# An antibody Fv against a HicB-like antitoxin

The target, a HicB-like antitoxin domain-containing protein from *Methanosphaerula palustris*: MRYLNYRILLRKEPESGYTTVTVPMLPGCVTYGETIDDAITMAREAIELSIEDLQEKGEDIPTEEGLLEYILTIEAHA

The starting Fv: VH: QVQLQESGPGLVKPSETLSLTCSISGVSMRREFLSWIRQSPGKGLEWIGYIFRLRNTIYNPSLKSRLTISVDTSKNQFSLKITSVTAADTAVYYCASAGIPSPGSNSYWGQGTPVTVSS VL: EIVLTQSPATLSVSPGGRASLSCRASQSIDDELSWYQQKPGQAPRLVIYGASYRETDISPRFSGSRSGTDFNLTISRMQSGDFAVYFCQQYYSVYLTFGQGTKLEIK

This is the structural model for those sequences.
């Protein structure tokens, strides 16, 4: 297998100014960066390390096969 | 096998600088979140700070002005300095390493080193 | 600052019994919560990460869960090695915080 895809979720933390990154398919995989581009770079490395750890433990590597993501817009009520 | 060990003086005088070193083996320092955590009877566990990518340092805001965490890759060590110590800094100090990939997932810990701040 | 409030402060359970420890976050932290076990004279040991995922070599008797901002650690069929102090820790913020701990002792 040459390529795997993982969604990443980025969140700006106002108190620190950092952008935090979580990886929904890899629980516990969390990192951050000073900019969005830095956070993406850090996330790639964090994902690679998480996969290496799973391989070392002999565990299955989770994938996002069959996952569909959609963003719904709803009217907010005060 | 991943091993961490704290070292440093067990007694520090008030107003001086507390300085500790953590020696690491069995893992690449570049790939780790490397943390300092302390424990005292009055405060339980308190996160001090961590370093990752060998340069990005995040400190506990309540201690930030007195803290320095640094790394020496040639020795596989990272260190903690706390300036202007008081009795409130008396604690057992731990270094810890996240196995993968989160500062909240510390799989590896040193044994802890007690530090007393006393005249 | 994200405050984690653990309850009860002390919990007494008979060997073979079931323990449920609570950790409440002062705000939403998603699933970014870990549980640590600490025995006297030892460093903390990671038990649960991501609210519900067991660390390597942790018995399936340990289970973590979340409901909103309330997190629970449940230990079934208590063994002598399970009596310890348990701490929760959040990592939703880059500024990490611990709960104050729950002591789990023999009834």
């Amino acid at each position: 297998m040459r390529y795997l895809n993982y969604r990443i979720l980025l969140r700006k933390e106002p108190e620190s100014g950092y952008t935090t990154v979580t990886v929904p398919m890899l629980p516990g995989c969390v990192t951050y960066g000073e900019t969005i581009d830095d956070a993406i770079t850090m996330a790639r490395e964090a994902i690679e390390l998480s996969i290496e750890d799973l391989q070392e433990k002999g565990e299955d590597i989770p994938t996002e096969e069959g996952l569909l993501e959609y963003i719904l817009t709803i009217e907010a009520h005060a | 096998q991943v091993q961490l060990q704290e070292s440093g003086p067990g007694l520090v005088k008030p107003s001086e600088t507390l300085s500790l070193t953590c020696s690491i083996s069995g893992v690449s320092m570049r790939r780790e979140f490397l943390s300092w955590i302390r424990q005292s009877p009055g405060k339980g566990l308190e996160w001090i700070g961590y370093i990752f990518r060998l340069r990005n340092t995040i400190y506990n805001p309540s201690l930030k002005s007195r803290l320095t965490i640094s790394v020496d890759t040639s020795k596989n060590q990272f260190s903690l300095k706390i300036t202007s110590v008081t009795a409130a800094d008396t604690a057992v100090y731990y270094c810890a390493s996240a196995g993968i990939p989160s500062p909240g997932s510390n799989s590896y810990w040193g044994q802890g080193t007690p530090v007393t701040v006393s005249s | 600052e994200i405050v984690l409030t653990q309850s009860p402060a002390t919990l007494s359970v008979s060997p073979g019994g079931r323990a449920s420890l609570s950790c409440r976050a002062s705000q939403s932290i998603d699933d970014e919560l870990s549980w640590y076990q600490q025995k006297p004279g030892q460093a903390p040991r990671l038990v649960i990460y991501g609210a519900s995922y067991r660390e390597t070599d942790i018995s399936p008797r340990f289970s973590g869960s979340r409901s909103g901002t309330d997190f629970n650690l449940t230990i079934s069929r208590m063994q002598s090695g399970d009596f310890a102090v348990y701490f929760c820790q959040q990592y939703y913020s880059v500024y990490l915080t611990f709960g104050q701990g729950t002591k789990l002792e023999i009834k």

The site combined strands (R11, E13, Y18, V30, Y32), neighboring loops (S16, P27, G28, E34) and a largely acidic helical surface running from D38 to K57, with M42 and L49 as hydrophobic footholds. Binder residues carry H: or L: for the heavy or light chain, target residues have no prefix, and numbering is sequential along each chain. All complexes were modelled, so structures and binding outcomes alike are predictions rather than measurements.

## The strands and the CDR3 loops

H:N56Y + H:P101M + L:S93G weakened the modelled interaction relative to the start. H:Y56 traded a hydrogen bond with E34 for one with D38, and H:M101 left A46 for G28 and the V30 backbone. The light chain lost hydrogen bonds from L:S93 to E13 and from the L:Y92 backbone to R11, which may have outweighed those gains.

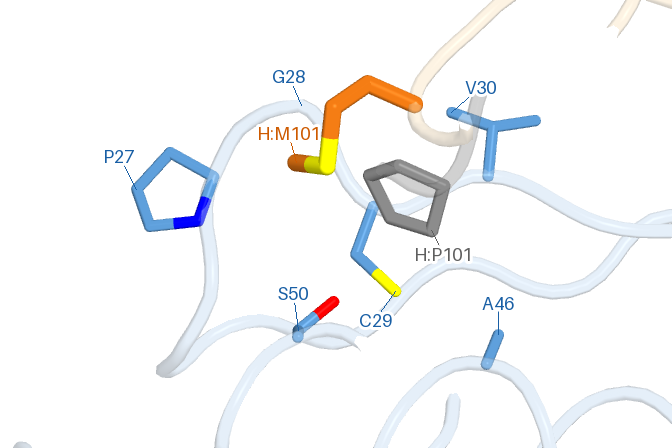
H:P101M near G28, V30 and A46, with the old side chain gray, the new one orange and target residues blue. In every panel, a dashed line is a polar contact in that particular model; the text counts only contacts that most of the models share.

H:R30K + H:F33W + L:T56E + L:Y92D was also disfavored by the calculation. H:K30 stayed clear of the target, and H:W33 added T31 to its Y32 contact. L:D92 formed a salt bridge with R11 but surrendered the tyrosine's packing and hydrogen bonds, while L:E56 lost the bond to K57. Charge pairing alone was perhaps a poor replacement.

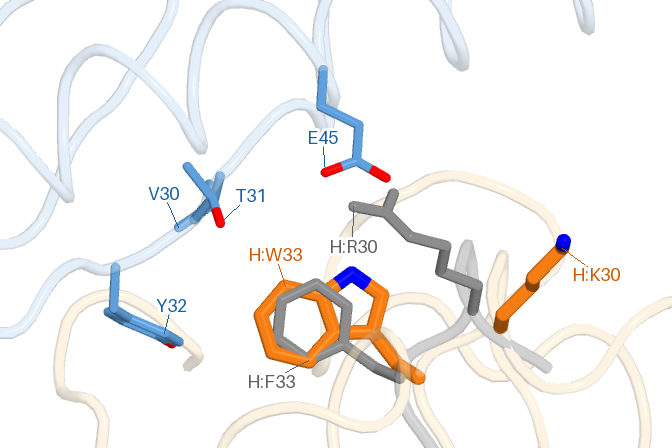
H:F33W and H:R30K with V30, T31, Y32 and E45.

With H:I100T + H:S102F + L:E32L, the modelled interaction got stronger, and this design became the incumbent. H:T100 lay against L49 rather than S50 and D53. Two polar residues that had only grazed the target gave way to nonpolar ones, H:F102 resting on G28 and L:L32 on T22. Glycine leaves room for a ring, so better surface coverage is a plausible explanation, though no substitution was isolated.

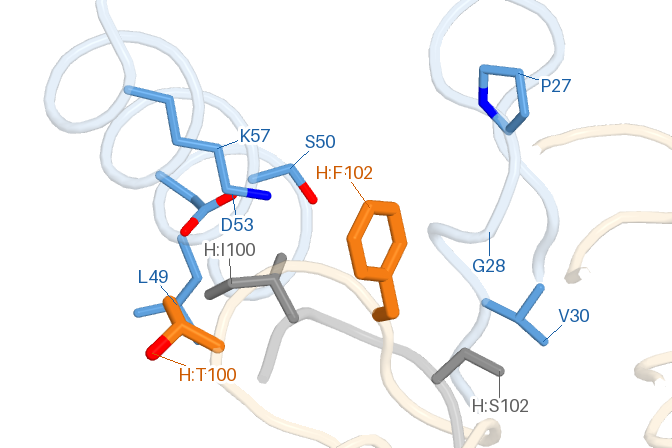
H:S102F and H:I100T with G28, L49, S50 and D53.

## Y32 and the helical surface

H:F33N + H:Y50F + L:Y49L was predicted to be harmful. H:F50 kept its ring against Y32, but H:N33 lost that contact and L:L49 drew back from G28. Reduced aromatic coverage may have contributed.

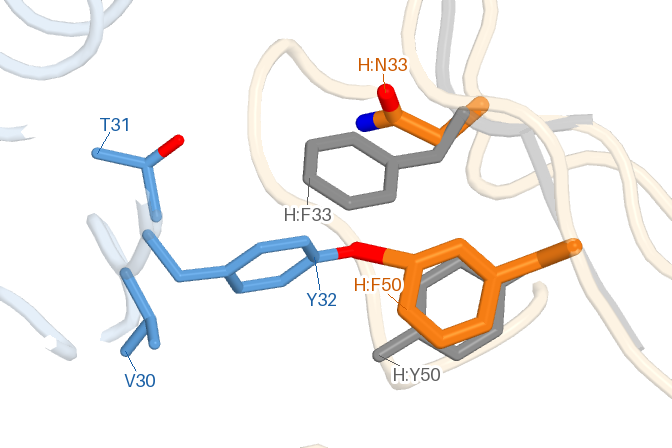
H:Y50F and H:F33N beside V30, T31 and Y32.

The calculation likewise disfavored H:R31H + H:R53Q + L:T56S + L:S93I. H:H31 still touched L49 and H:Q53 met M42, but the arginines' salt bridges, to E52 and E45 respectively, were gone. So were the hydrogen bonds from L:T56 to K57 and from L:S93 to E13, where isoleucine offered only packing. Charged target residues thus lost their partners, a likely cost.

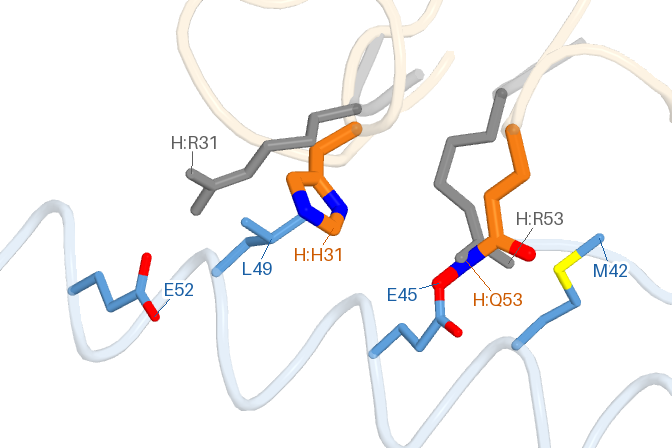
H:R53Q and H:R31H with M42, E45, L49 and E52.

H:T100N + H:P101A + L:V94I + L:Y95P made the modelled interaction much weaker. L:I94 preserved the valine's contacts with E13, Y18 and Y32, and H:A101 touched L49 and S50. However, H:N100 left L49, L:P95 lost E15 and S16, and H:F33 came off Y32. Removing one proline and introducing another could also have strained the loops.

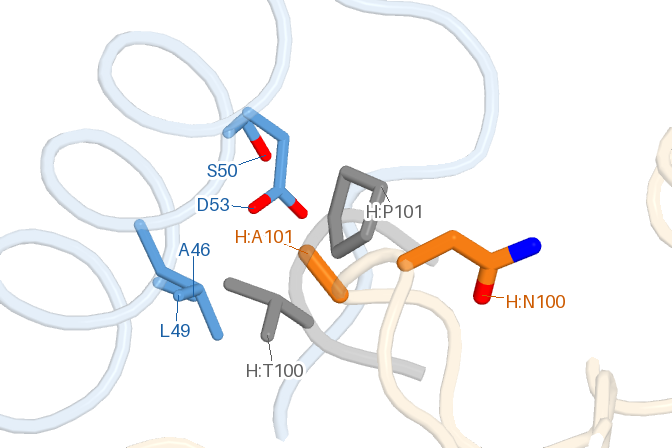
H:P101A and H:T100N facing A46, L49, S50 and D53.

H:R55N + H:F102L + L:L32M + L:S93N was predicted to weaken binding. H:L102 and L:M32 both added contact with V30. The cost probably lay elsewhere: short, neutral H:N55 reproduced neither the arginine's salt bridge to D38 nor its contact with M42, L:N93 lost the E13 hydrogen bond, and H:R31 let go of E52.

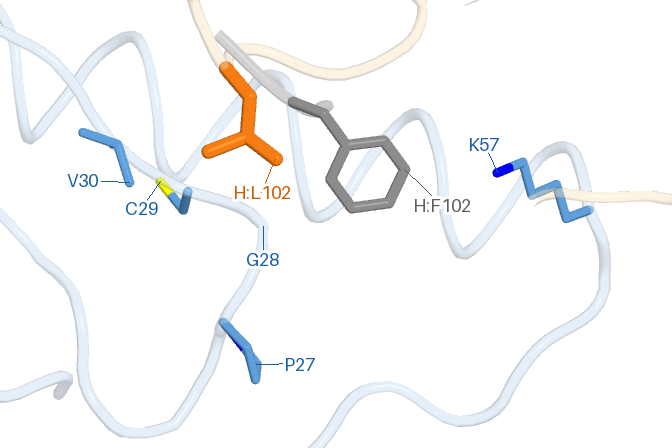
H:F102L beside G28 and V30.

## The surface from S16 to V30 and beyond

H:Y50D + H:I58N + L:Y95E was strongly disfavored, and the complex could not be modelled reliably. In the incumbent, H:Y50 and H:I58 covered Y32 and Y18, while L:Y95 lay along E15 and S16. Small polar groups would cover those rings poorly, and the added acids might repel E15 and its neighbors.

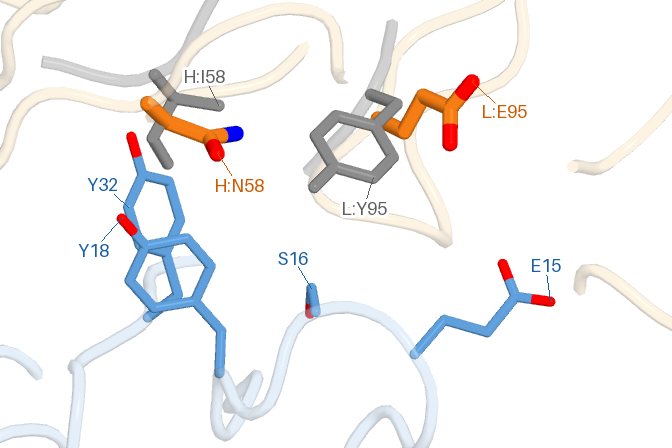
H:I58N and L:Y95E with E15, S16, Y18 and Y32.

A large predicted loss also followed H:R53G + L:Y91T + L:Y95A, and the Fv shifted on the target. H:G53 gave up the E45 salt bridge, L:T91 exchanged V30 packing for a backbone hydrogen bond to Y32, and L:A95 no longer reached E15 or S16. Trimming three large side chains may have removed the support for the previous orientation.

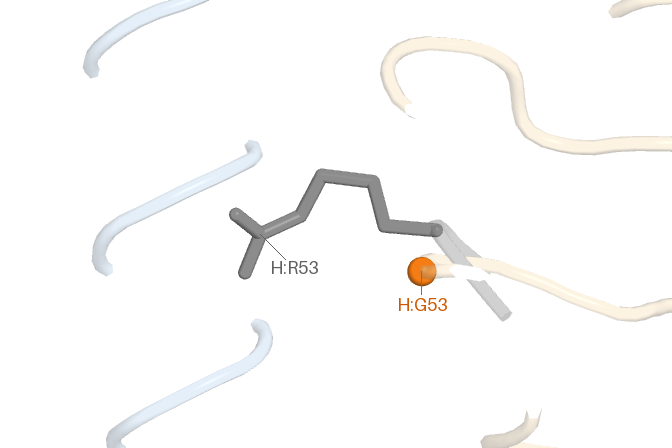
H:R53G, with the old binder laid onto the new pose and no target residue near enough to draw.

H:R55W + H:T100W + L:Y53V + L:Y92K was predicted to be very harmful, leaving no trustworthy arrangement to inspect. The replaced residues had contacted D38 and M42, L49, P27, and R11, respectively. Tryptophan cannot form a salt bridge with D38, and lysine would bring positive charge toward R11, but these explanations remain conjecture.

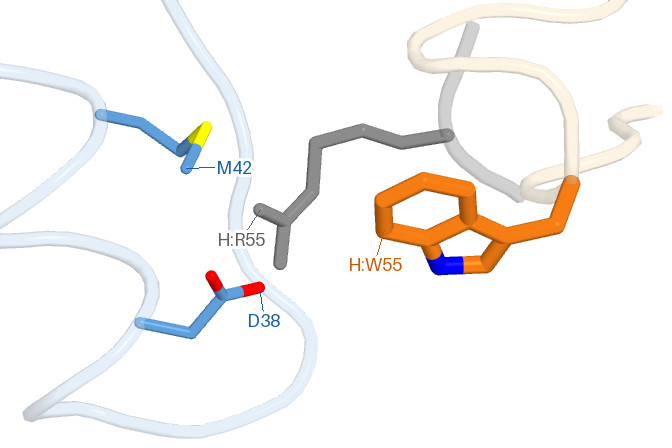
H:R55W with D38 and M42.

H:F33Q + H:T100L + H:P101G + H:F102N was predicted to be harmless, about level with the incumbent, which was retained. H:Q33 only brushed Y32 and H:G101 left S50, but H:L100 covered L49 and S50, and H:N102 hydrogen-bonded to the G28 backbone. Gains and losses may have cancelled; neither phenylalanine appeared indispensable in this combination.

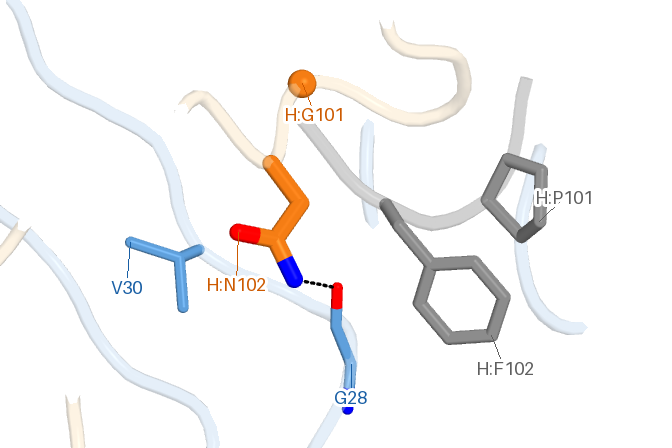
H:P101G and H:F102N near G28 and V30, with the old binder laid onto the new pose.

The modelled interaction weakened with H:T100P + L:Y53N + L:Y91S + L:Y95S. H:P100 kept the L49 contact, but the light chain's tyrosine packing against P27, V30, E15 and S16 largely vanished. A backbone hydrogen bond from L:S91 to Y32 apparently did not compensate.

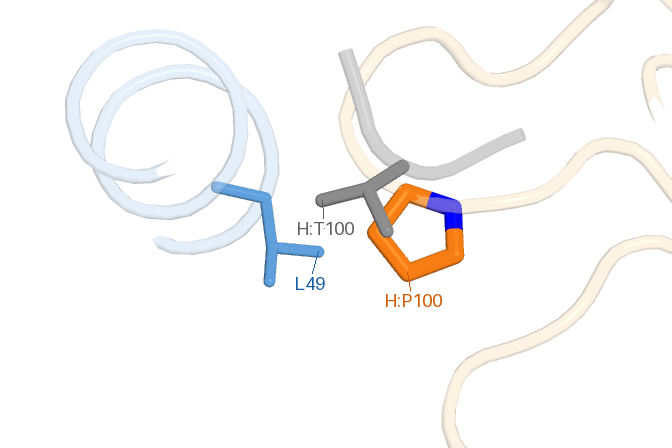
H:T100P beside L49.

## CDR-H2, L49 and the light-chain rim

H:R53F + H:R55K + H:N56D + H:G99I was favored by the calculation and became the incumbent, in a shifted pose. H:I99 met L49 where glycine had made no lasting contact, and H:K55 kept D38 and M42 while adding Y32. H:F53 did not engage the target, but H:R31 took over the E45 salt bridge, and H:P101 settled against T31 and Y32. The added packing plausibly outweighed H:D56 trading a hydrogen bond for likely repulsion from E34.

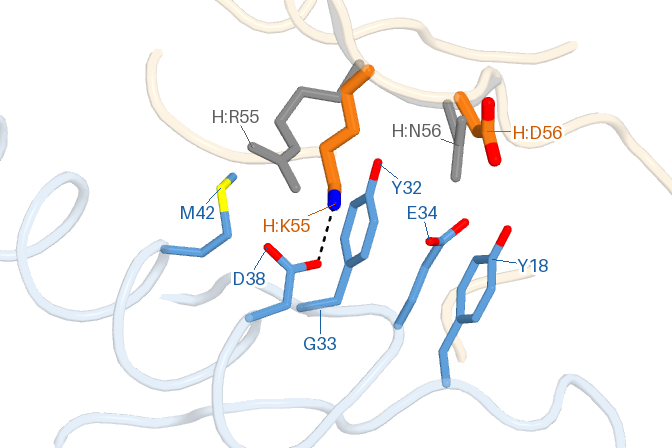
H:R55K and H:N56D with Y32, E34, D38 and M42.

H:D56V + H:I99L + L:Y92D + L:V94F was heavily disfavored and gave no dependable complex. Relief of the charge conflict at E34 would have been expected to help. Against that, the design altered the L49 contact, removed the tyrosine at R11 and put a bulky ring where valine had fitted against Y18 and Y32, possibly crowding them.

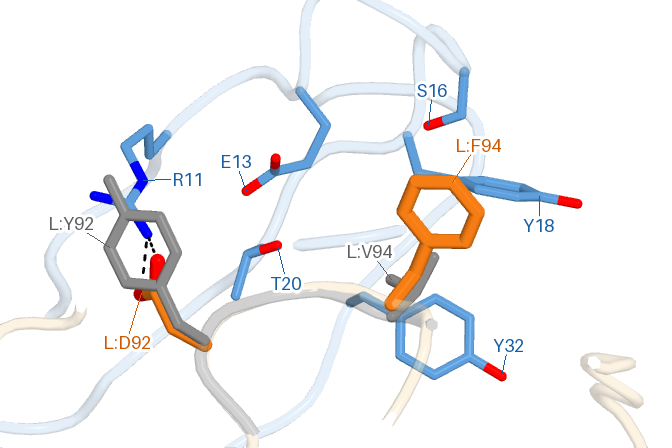
L:V94F and L:Y92D with R11, E13, Y18 and Y32.

For H:F33S + H:D56G + H:I99L + H:P101F, the modelled interaction got weaker and the pose moved. H:G56 made a backbone hydrogen bond to Y32, but H:S33 lost Y32 and M42, H:F101 left T31 and Y32 for G28, and H:K55 lost D38. H:L99 missed L49, hinting that shape mattered as well as hydrophobicity.

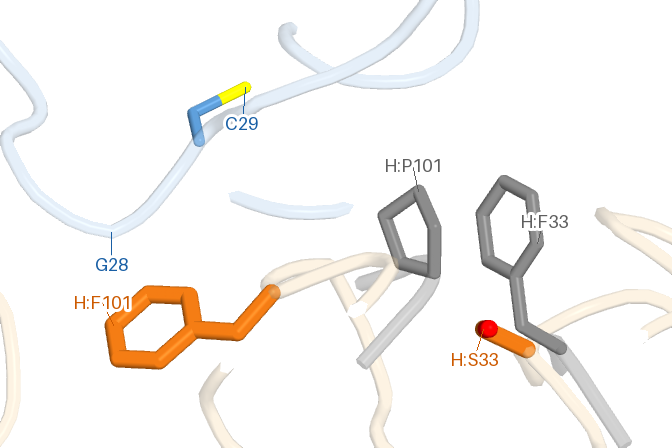
H:P101F and H:F33S with G28 and C29, the old binder laid onto the new pose.

H:Y50F + H:I99V + L:Y49R was predicted to be severely harmful, again with a displaced Fv. H:F50 still met Y32, but the shorter H:V99 did not hold L49. L:R49 abandoned P27 and G28 and approached the like-charged K57, so lost packing and repulsion probably combined.

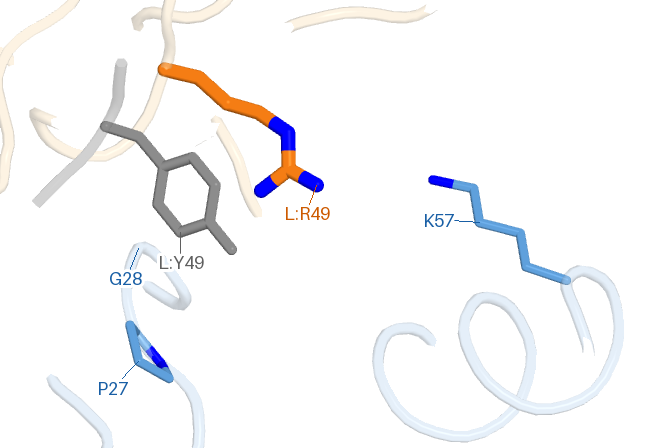
L:Y49R near P27, G28 and K57.

## The interface as a whole

The best design carried H:I100T + H:S102F + L:E32L together with H:R53F + H:R55K + H:N56D + H:G99I. Its modelled interaction was much stronger than the start's, with a confidently predicted interface.

Its sequence: VH: QVQLQESGPGLVKPSETLSLTCSISGVSMRREFLSWIRQSPGKGLEWIGYIFFLKDTIYNPSLKSRLTISVDTSKNQFSLKITSVTAADTAVYYCASAITPFPGSNSYWGQGTPVTVSS VL: EIVLTQSPATLSVSPGGRASLSCRASQSIDDLLSWYQQKPGQAPRLVIYGASYRETDISPRFSGSRSGTDFNLTISRMQSGDFAVYFCQQYYSVYLTFGQGTKLEIK

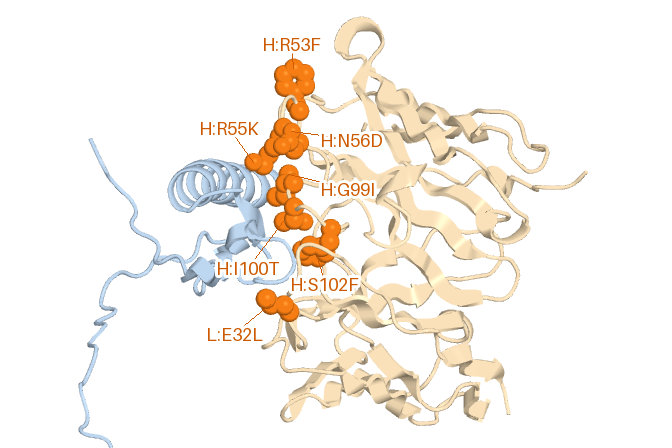
The final complex, with the target pale blue, the binder pale orange and side chains that differ from the start as orange spheres.

Substitutions always came in groups, so preferences at single positions are inferences. The predictions favored nonpolar coverage of Y18, Y32 and M42 by H:F33, H:Y50, H:F52, H:I58, H:P101 and L:V94, although H:F33 and H:P101 could be replaced in one combination. They also favored isoleucine at H:99 against L49, with H:F102 at V30 and L:L32 at T22.

The acidic helix suited long, positive side chains: H:R31 for E45 and E52, and H:K55 for D38. At the rim, the calculation favored tyrosines at L:49, L:53, L:91, L:92 and L:95, plus hydrogen bonds from L:S93 to E13, L:T56 to K57 and H:N106 to D53 and K57.

The changes to avoid, on these predictions, were shrinking those tyrosines, placing acids or extra bulk against Y18 and Y32, and bringing positive charge toward R11 or K57.